Target, a MoaF-like domain-containing protein: MDKYRNPIFSCLMAVIFWNCSPNSSPKSEGLISKTLEYDYGESVYHLTIESDSTLHWTAVQGTEKGLQGREIYRANWISKDKLFITWGEENGTGVSQVLDFEKGKVFNHLLFGRELYAGEGSIKIVKDSL

Starting binder, an antibody Fv: VH: DVQLQESGPSLVKPSQTLSLTCSVTGDSITNWGWSWIRKFPGNRLEYMGYVGDGDRTYYNPSLKSRISITRDTSKNQYYLDLNSVTTEDTATYYCANAPLFYWGQGTLVTVSA VL: DIVLTQSPATLSVTPGNSVSLSCRASQSVIPYLHWYQQKSHESPRLLIKYLRTLDSGIPSRFRGRGRGTRFRLSINSVETEDFGMYFCQQSFKEPVTFGGGTKLEIK

Computed backbone of the complex, before any changes:
């Protein structure tokens, strides 16, 4: 009977249902049109914030080179230099990250069902793509 | 669609260099990383390595310094060189893109005296 | 290197029945676990990428799943065209590695 552990608390807050709009993410506007380089060592990705709700990534080094995706994300600044950003991928992976622009680091959590991976890498802004 | 075709000798003598070419059509080789994989008798698959952007390479440590993977963007081809072969290098060799979505048909290379 | 161990080595099935093929990894590779089919004298054919996602053109009778270090490929209502070798493959960590394969054969 543990299958109803109240994963639907957001449904009990009907007034807050208004505020659960998936398209409202103005917290990333300082990064719109910028491309970030994620360097995990063997793998390198480029990620472009396209709008307040969409991003596009490409794999530029590693075994995934040539792959890309466009994702719907949510983000907010948790401090002046730290962005919390989250999206889901078509394969069912949840991605949650803290981007620390002061230290040039990314802290990356992948969630797939009950499976968790936690890792880190380096980030930097490499291009303003507009 | 991307298509890959292996070419090269089917018979190589021990101690020599095995050299194969992969010809890519349907896309520019600059758009992907490119891999070599081999399948031994007995159905064991081994990832050999890749070449990618800026001619960067990764080589399986099991092959150490015997392997070289290169590309020629003007011919839309990439290559495998495996030095100092022995009979244990007898296998079917495949080219593929880096994520292994597109594979060539494979070419059997026999190493024997 | 990450070791992928497939079992059983051979699986005999009557067409129309369902089967499940096992792949165990020496550490978690989720979601970077993929499945291939290879028939005699053919190159490997990608079936499932990133644990659960069917490649384009692959029938829905194929299903991937996994938890921890344990992964399975299910085939509902096996068809005669499904007989051949099946390999799991991980792309979590270099070098890329493959399982030893399961031969699916007619009973």
């Amino acid at each position: 009977m543990d299958k109803y552990r109240n994963p639907i608390f957001s449904c009990l807050m009907a007034v807050i249902f208004w505020n659960c709009s998936p398209n409202s993410s103005p917290k990333s506007e300082g990064l719109i049109s910028k491309t970030l380089e994620y360097d995990y060592g063997e793998s390198v990705y480029h990620l472009t914030i396209e709008s307040d709700s969409t991003l596009h990534w490409t794999a530029v080094q590693g075994t995934e080179k040539g792959l890309q995706g466009r994702e719907i994300y949510r983000a907010n600044w948790i401090s002046k230099d730290k962005l919390f950003i989250t999206w889901g991928e078509e394969n069912g992976t949840g991605v949650s990250q803290v981007l620390d622009f002061e230290k040039g680091k990314v802290f990356n959590h992948l969630l797939f069902g009950r499976e968790l991976y936690a890792g880190e890498g380096s980030i930097k802004i490499v291009k303003d793509s507009l | 669609d991307v298509q890959l075709q292996e070419s090269g000798p089917s018979l190589v003598k021990p101690s020599q260099t095995l050299s194969l070419t992969c010809s890519v059509t349907g896309d520019s080789i600059t758009n992907w990383g490119w891999s070599w994989i081999r399948k031994f008798p007995g159905n064991r698959l081994e990832y050999m390595g890749y070449v990618g952007d800026g001619d960067r390479t990764y080589y399986n440590p099991s092959l150490k310094s015997r392997i070289s993977i290169t590309r020629d963007t003007s011919k839309n081809q990439y290559y495998l060189d495996l030095n100092s072969v022995t009979t244990e290098d007898t296998a079917t060799y495949y080219c593929a893109n880096a994520p292994l979505f597109y594979w060539g048909q494979g070419t059997l290379v026999t190493v024997s005296a | 290197d990450i070791v992928l161990t497939q079992s059983p080595a051979t699986l005999s099935v009557t067409p129309g029945n369902s089967v499940s093929l096992s792949c165990r990894a020496s550490q978690s590779v989720i979601p970077y676990l993929h499945w291939y089919q290879q028939k005699s004298h053919e190159s490997p054919r990608l079936l499932i990428k990133y644990l659960r996602t069917l490649d384009s053109g692959i029938p829905s009778r194929f299903r991937g799943r996994g938890r921890g270090t344990r992964f399975r490929l299910s085939i509902n209502s096996v068809e005669t065209e499904d007989f051949g070798m099946y390999f799991c493959q991980q792309s979590f960590k270099e070098p890329v590695t493959f399982g030893g394969g399961t031969k699916l054969e007619i009973k």

The site centred on the target's Gly62–Lys65 loop and the strand residues flanking it, with another patch around Asn91, Thr93, Leu110, Phe112, Glu115 and Tyr117. The heavy chain (HC) sat over the loop, while the light chain (LC) reached both areas. Binder residues carry an HC or LC prefix and are numbered sequentially along each chain; unprefixed residues are the target's. Structures and binding outcomes alike came from computed interfaces, not measurements.

## Trial 1: HC Gly33His, HC Asp53Glu

Predicted binding for HC Gly33His with HC Asp53Glu showed a large loss against the starting Fv, which remained the working design. HC Gly33 in CDR-H1 had grazed Lys65, and HC Asp53 in CDR-H2 had rested against it. The variant could not be placed reliably, so crowding by the larger side chains is only a guess.

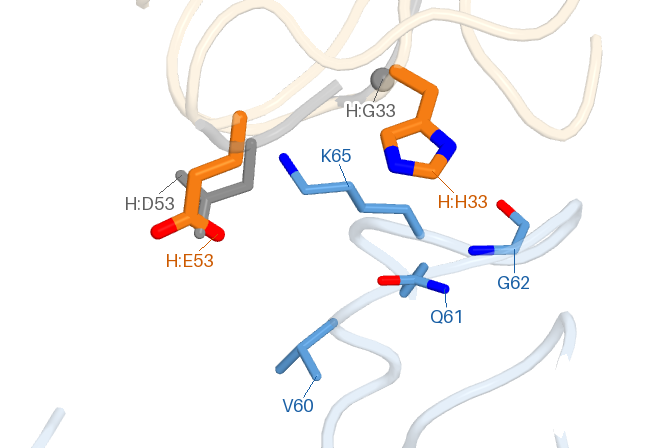
HC Gly33His and HC Asp53Glu near Val60, Gln61, Gly62 and Lys65, with old side chains gray, new ones orange and target residues blue. Each close-up shows one of several predicted models, with close polar atoms joined by dashes; the discussion ignores those that don't recur across predictions.

## Trial 2: HC Thr30Val

HC Thr30Val was predicted to leave the Fv binding about as tightly. This CDR-H1 position went from brushing Lys65 to hydrogen bonding with it through the binder's backbone, an interaction that needs no particular side chain. The substitution was not kept.

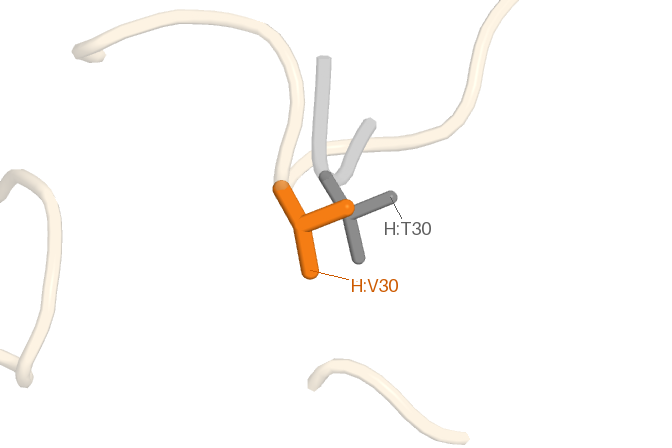
HC Thr30Val, with no target residue near enough to draw.

## Trial 3: HC Gly33Val, LC Ser91Glu

HC Gly33Val with LC Ser91Glu made the Fv a far weaker predicted binder and was dropped. The original residues had lightly touched Lys65 and Thr63, respectively, and no dependable pose emerged for their replacements. A branched side chain or an added charge may have fitted poorly so near the target loop.

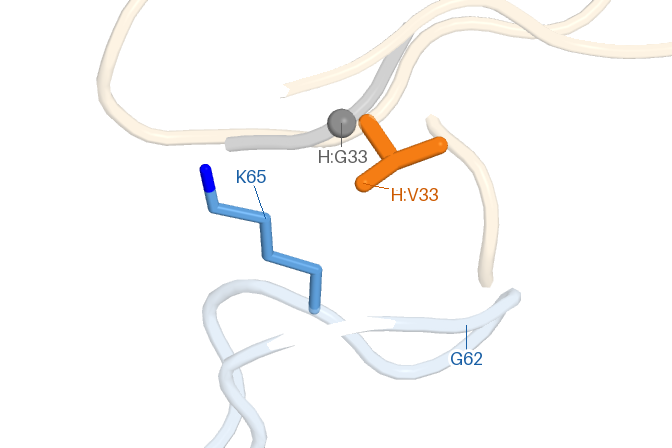
HC Gly33Val beside Gly62 and Lys65.

## Trial 4: LC Pro31Asn

For LC Pro31Asn, computed binding showed a gain, and the variant became the working design. The CDR-L1 proline had leaned on Phe112. Asparagine kept that contact and hydrogen bonded to Thr93, which a proline side chain cannot do. That bond plausibly helped, though contacts also appeared elsewhere: a salt bridge from HC Asp53 to Lys65, packing of HC Trp32 against Lys3, and a hydrogen bond from HC Tyr102 to Asp2.

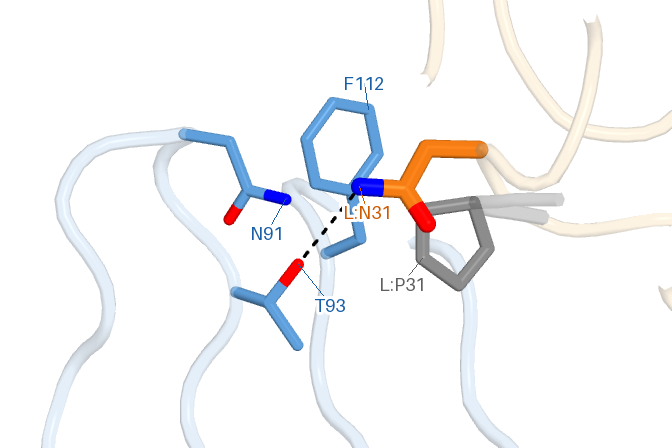
LC Pro31Asn with Asn91, Thr93 and Phe112.

## Trial 5: HC Ala98Gln

HC Ala98Gln left expected binding about as tight and was not adopted. In CDR-H3, alanine had touched Thr63. The longer glutamine also reached Lys65 and hydrogen bonded to the Gly62 backbone, while the LC Ser91 backbone bonded to Thr63. The contacts alone do not explain the lack of benefit.

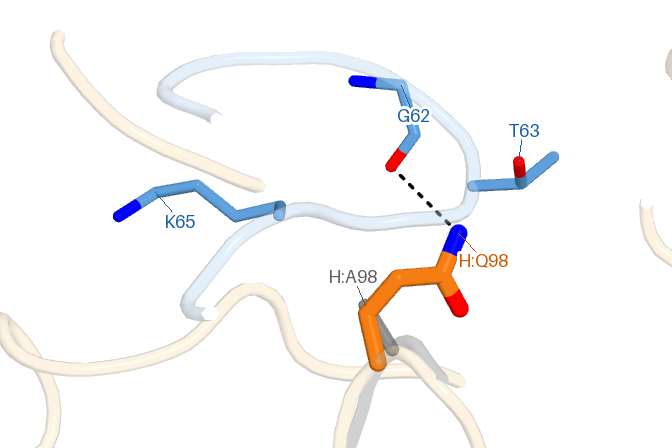
HC Ala98Gln against Gly62, Thr63 and Lys65.

## Trial 6: HC Arg56Tyr, LC Glu94Phe

HC Arg56Tyr with LC Glu94Phe rendered the Fv a stronger binder in the model, and both were kept. LC Glu94 in CDR-L3 had touched Thr63 and the like-charged Glu42. Phenylalanine covered those residues plus Gly62, plausibly relieving repulsion. In CDR-H2, HC Tyr56 stayed against Gln61 but gave up the arginine's hydrogen bond to the Gly41 backbone. The contacts with Asp2 and Lys3 also disappeared. Neither substitution was tested alone, so the credit cannot be divided.

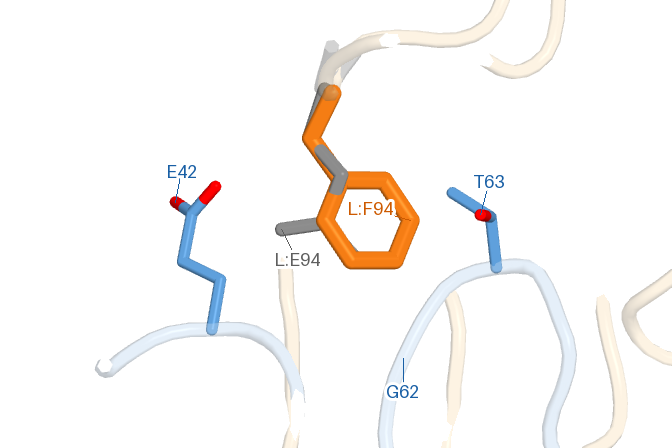
LC Glu94Phe beside Glu42, Gly62 and Thr63.

## Trial 7: HC Gly33Lys, HC Tyr50Ile

Modelled binding for HC Gly33Lys with HC Tyr50Ile fell far below the working design. HC Gly33 had by now formed a backbone-to-backbone hydrogen bond with Lys65. HC Tyr50 in CDR-H2 had bonded to the Gly62 backbone and lain against Gly62 and Lys65. Either arrangement could have been disrupted, but there was no trustworthy pose to inspect.

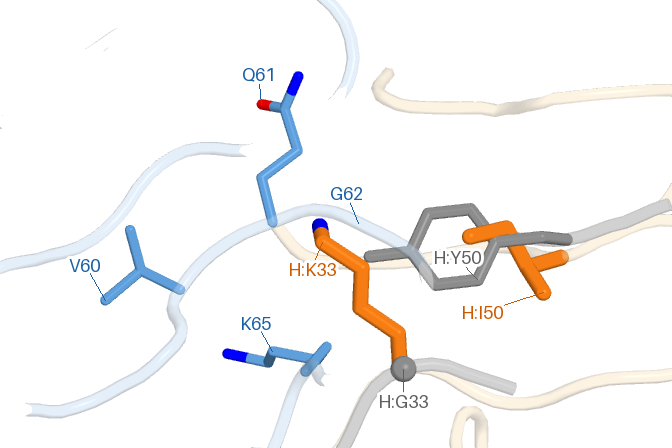
HC Tyr50Ile and HC Gly33Lys near Val60, Gln61, Gly62 and Lys65.

## Trial 8: LC Tyr32Leu, LC Ser91Thr

LC Tyr32Leu with LC Ser91Thr was predicted to leave the Fv binding much less tightly. The CDR-L1 tyrosine had skimmed Glu64 and Leu110, whereas leucine found no stable contact. LC Thr91 touched Thr63 without the serine's backbone hydrogen bond, and HC Tyr50 came off Lys65. Small changes in shape may have shifted how the target loop was seated.

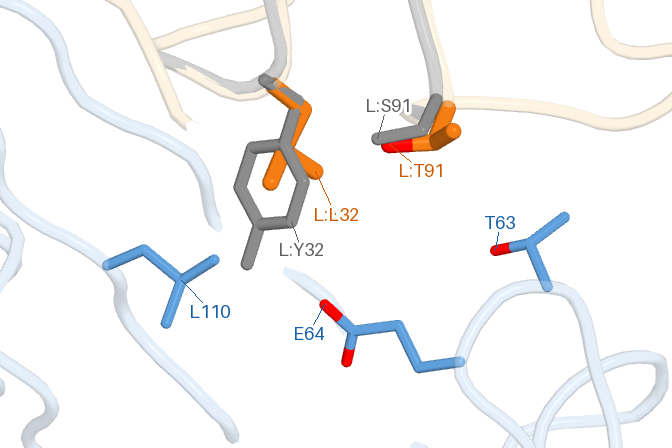
LC Ser91Thr and LC Tyr32Leu with Thr63, Glu64 and Leu110.

## Trial 9: LC Asn31Ser

LC Asn31Ser made predicted binding neither stronger nor weaker, so asparagine stayed. Serine preserved the Thr93 hydrogen bond and Phe112 contact, but lacked the bond that asparagine now made to the Asn91 backbone. LC Ile30 also left Phe112. Both lost contacts appeared dispensable.

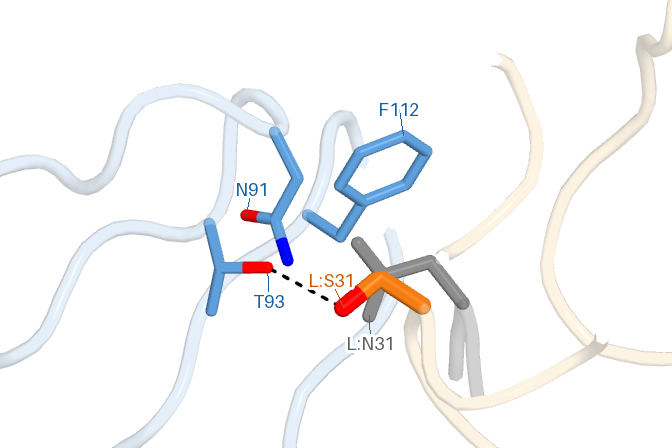
LC Asn31Ser near Asn91, Thr93 and Phe112.

## Trial 10: HC Tyr50Val, LC Ser91Thr

For HC Tyr50Val with LC Ser91Thr, the computed result was a loss of binding relative to the working design. The short valine made no lasting contact where tyrosine had engaged Gly62 and Lys65. This time LC Thr91 retained the backbone bond to Thr63, which points toward the missing tyrosine as the cause without isolating it.

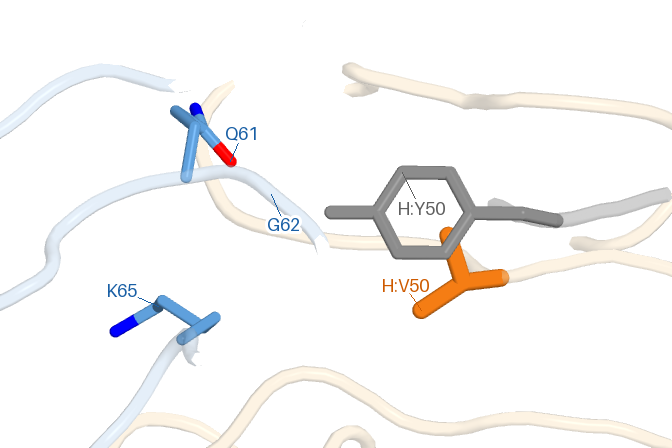
HC Tyr50Val with Gln61, Gly62 and Lys65.

## Trial 11: HC Ala98Gln, LC Tyr32Arg

HC Ala98Gln with LC Tyr32Arg left the Fv binding more tightly by prediction, and both entered the working design. Glutamine again bonded to the Gly62 backbone and lay against Thr63 and Lys65, all of which alanine had only grazed. Arginine replaced the tyrosine's faint contacts with a hydrogen bond to Thr93, and LC Ile30 settled onto Leu110. Glutamine alone had been neutral in an earlier background, so the arginine or the combination may have mattered.

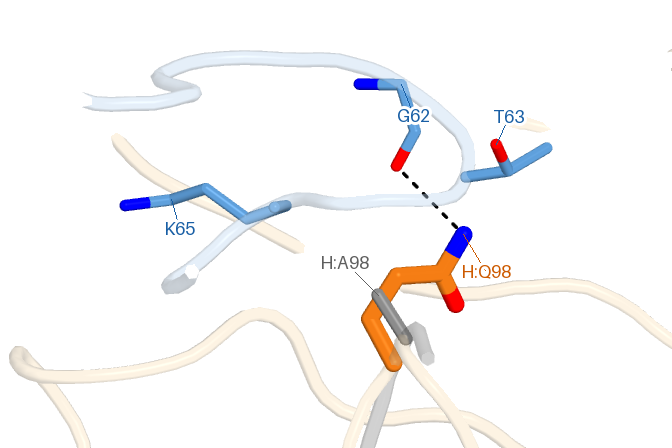
HC Ala98Gln beside Gly62, Thr63 and Lys65.

## Trial 12: HC Gln98Trp, LC Asn31His

HC Gln98Trp with LC Asn31His rendered expected binding far weaker, and both were discarded. HC Gln98 had hydrogen bonded to Gly62, and LC Asn31 to Asn91 and Thr93. Rigid rings may have been too bulky to stand in for these amides, although the complex was too uncertain to show it.

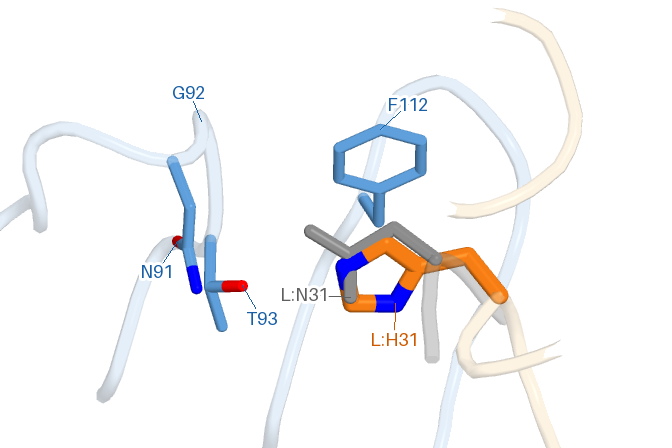
LC Asn31His with Asn91, Gly92, Thr93 and Phe112.

## Trial 13: HC Asp53Asn, LC Phe92Val

Predicted binding for HC Asp53Asn with LC Phe92Val showed a large loss against the working design. Neutral asparagine forfeited the Lys65 salt bridge and merely brushed Gln61 and Lys65. In CDR-L3, valine lost the phenylalanine's contact with Tyr117. The HC Gly33 bond to Lys65 also went, and HC Gln98 switched its bond from the Gly62 backbone to that of Thr63. The missing charge and the missing ring were both plausible causes.

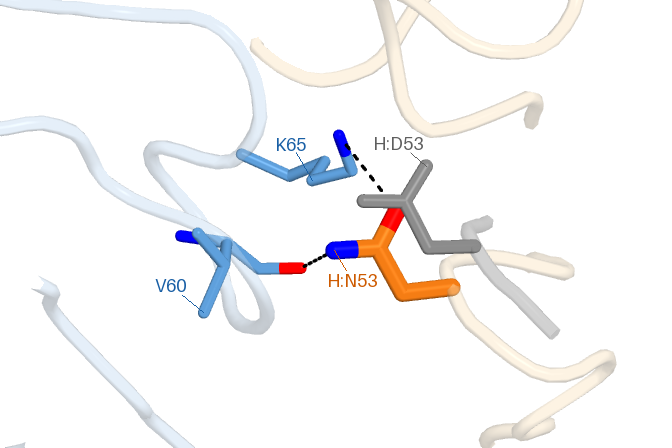
HC Asp53Asn near Val60 and Lys65.

## Trial 14: HC Gln98Ile

HC Gln98Ile was expected to leave the Fv binding less tightly, so glutamine stayed. Isoleucine touched Thr63, Glu64 and Lys65, but its nonpolar side chain could not bond to Gly62. HC Gly33 lost its bond to Lys65, and HC Tyr50 its packing against Gly62 and Lys65. Since alanine had been tolerated earlier, branching near the backbone may have mattered more than the absent amide.

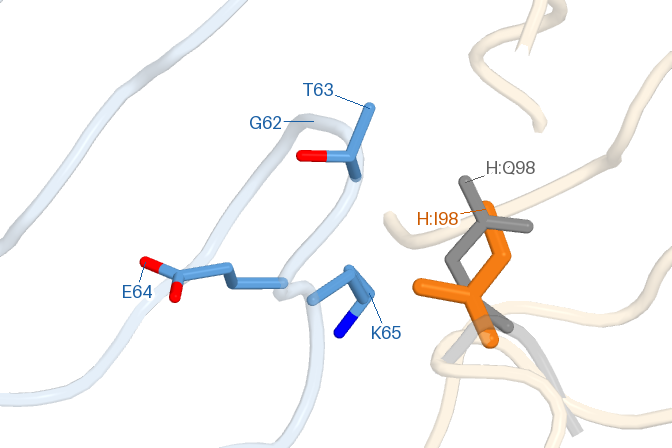
HC Gln98Ile against Gly62, Thr63, Glu64 and Lys65.

## Trial 15: LC Asn31Gly, LC Ser91Gly

LC Asn31Gly with LC Ser91Gly made the modelled binder neither more nor less potent, and neither was kept. LC Gly31 shed the asparagine's hydrogen bonds and only skimmed Phe112 and Glu115, while LC Gly91 retained the backbone bond to Thr63. HC Gly33 and HC Gln98 lost their bonds too. New contacts, including a salt bridge from LC Arg32 to Glu64, may have compensated.

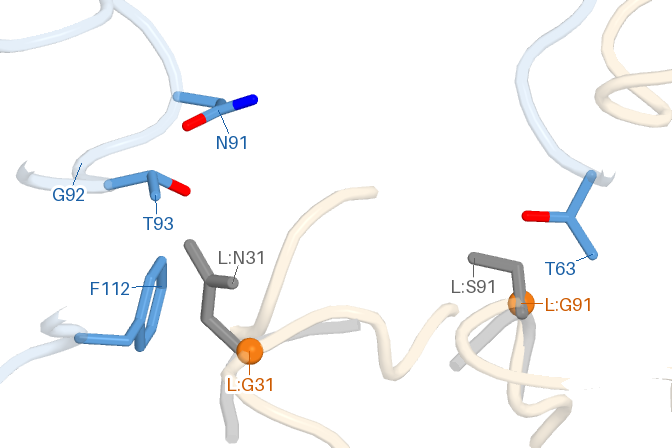
LC Asn31Gly and LC Ser91Gly with Thr63, Asn91, Gly92, Thr93 and Phe112.

## Trial 16: LC Arg32Lys, LC Phe92Met

For LC Arg32Lys with LC Phe92Met, computed binding came out below the working design. Lysine traded the Thr93 hydrogen bond for a salt bridge with Glu64. Methionine still met Tyr117, perhaps less snugly than a flat ring. The HC Gly33 bond to Lys65 vanished, and HC Gln98 again moved its bond to Thr63.

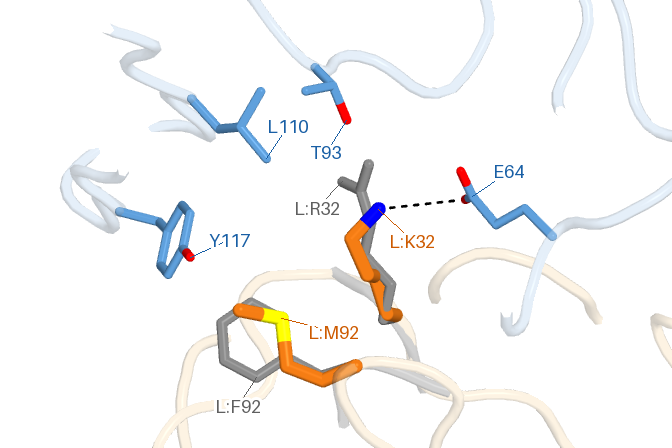
LC Arg32Lys and LC Phe92Met near Glu64, Thr93, Leu110 and Tyr117.

## Trial 17: HC Tyr56Phe, LC Phe92Leu

HC Tyr56Phe with LC Phe92Leu left predicted binding less tight, and the pair was rejected. The positions still touched Gln61 and Tyr117, respectively, so their own contacts do not explain the loss. Elsewhere, HC Gly33 lost its Lys65 bond, HC Tyr50 stopped packing against Gly62, and HC Gln98 shifted its bond to Thr63, while LC Arg32 gained a salt bridge to Glu64.

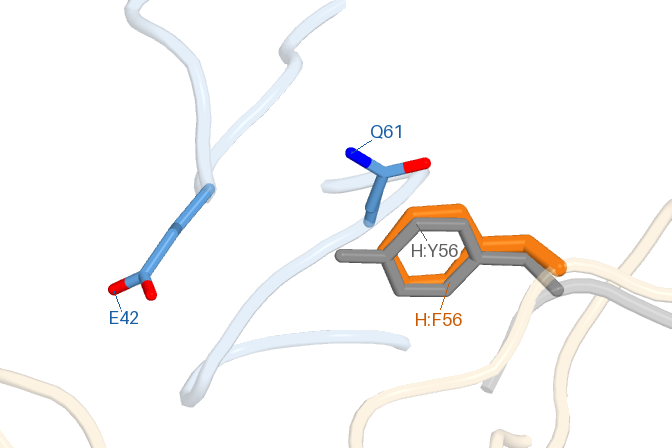
HC Tyr56Phe beside Glu42 and Gln61.

## The resulting design

The best design came from trial 11 and carried HC Arg56Tyr, HC Ala98Gln, LC Pro31Asn, LC Tyr32Arg and LC Glu94Phe. It was predicted to bind far better than the starting Fv, with a confidently modelled interface.

Its sequence: VH: DVQLQESGPSLVKPSQTLSLTCSVTGDSITNWGWSWIRKFPGNRLEYMGYVGDGDYTYYNPSLKSRISITRDTSKNQYYLDLNSVTTEDTATYYCANQPLFYWGQGTLVTVSA VL: DIVLTQSPATLSVTPGNSVSLSCRASQSVINRLHWYQQKSHESPRLLIKYLRTLDSGIPSRFRGRGRGTRFRLSINSVETEDFGMYFCQQSFKFPVTFGGGTKLEIK

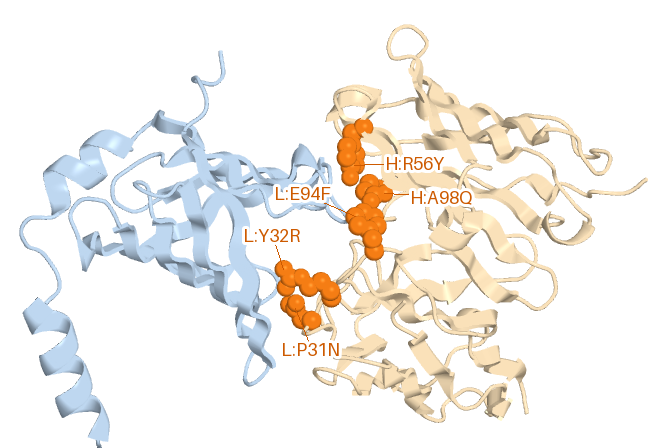
The whole final complex, with the target pale blue, the binder pale orange and side chains that differ from the start as orange spheres.

## What the predictions favor

Around the Gly62–Lys65 loop, the predictions favor a close fit with hydrogen bonds to the target backbone: HC Gly33 to Lys65, and HC Tyr50 and HC Gln98 to Gly62. They also favor an acidic HC Asp53 opposite Lys65, and the combination of uncharged LC Phe94 beside Glu42 with HC Tyr56 against Gln61. HC Trp32, HC Pro99 and HC Phe101 covered Leu67 but were never varied.

On the other patch, they favor LC Arg32 near Thr93 and an aromatic LC Phe92 against Tyr117, though both readings rest on paired substitutions. LC position 31 suits a small residue: asparagine beat proline, and variants with serine or glycine matched it.

The changes to avoid are isoleucine at HC position 98 and, on paired evidence, any side chain at HC position 33, aliphatic replacements for HC Tyr50 or LC Phe92, and replacement of HC Asp53. The same caution applies to enlarging LC Ser91, to leucine or lysine at LC position 32, and to aromatic rings at HC position 98 or LC position 31.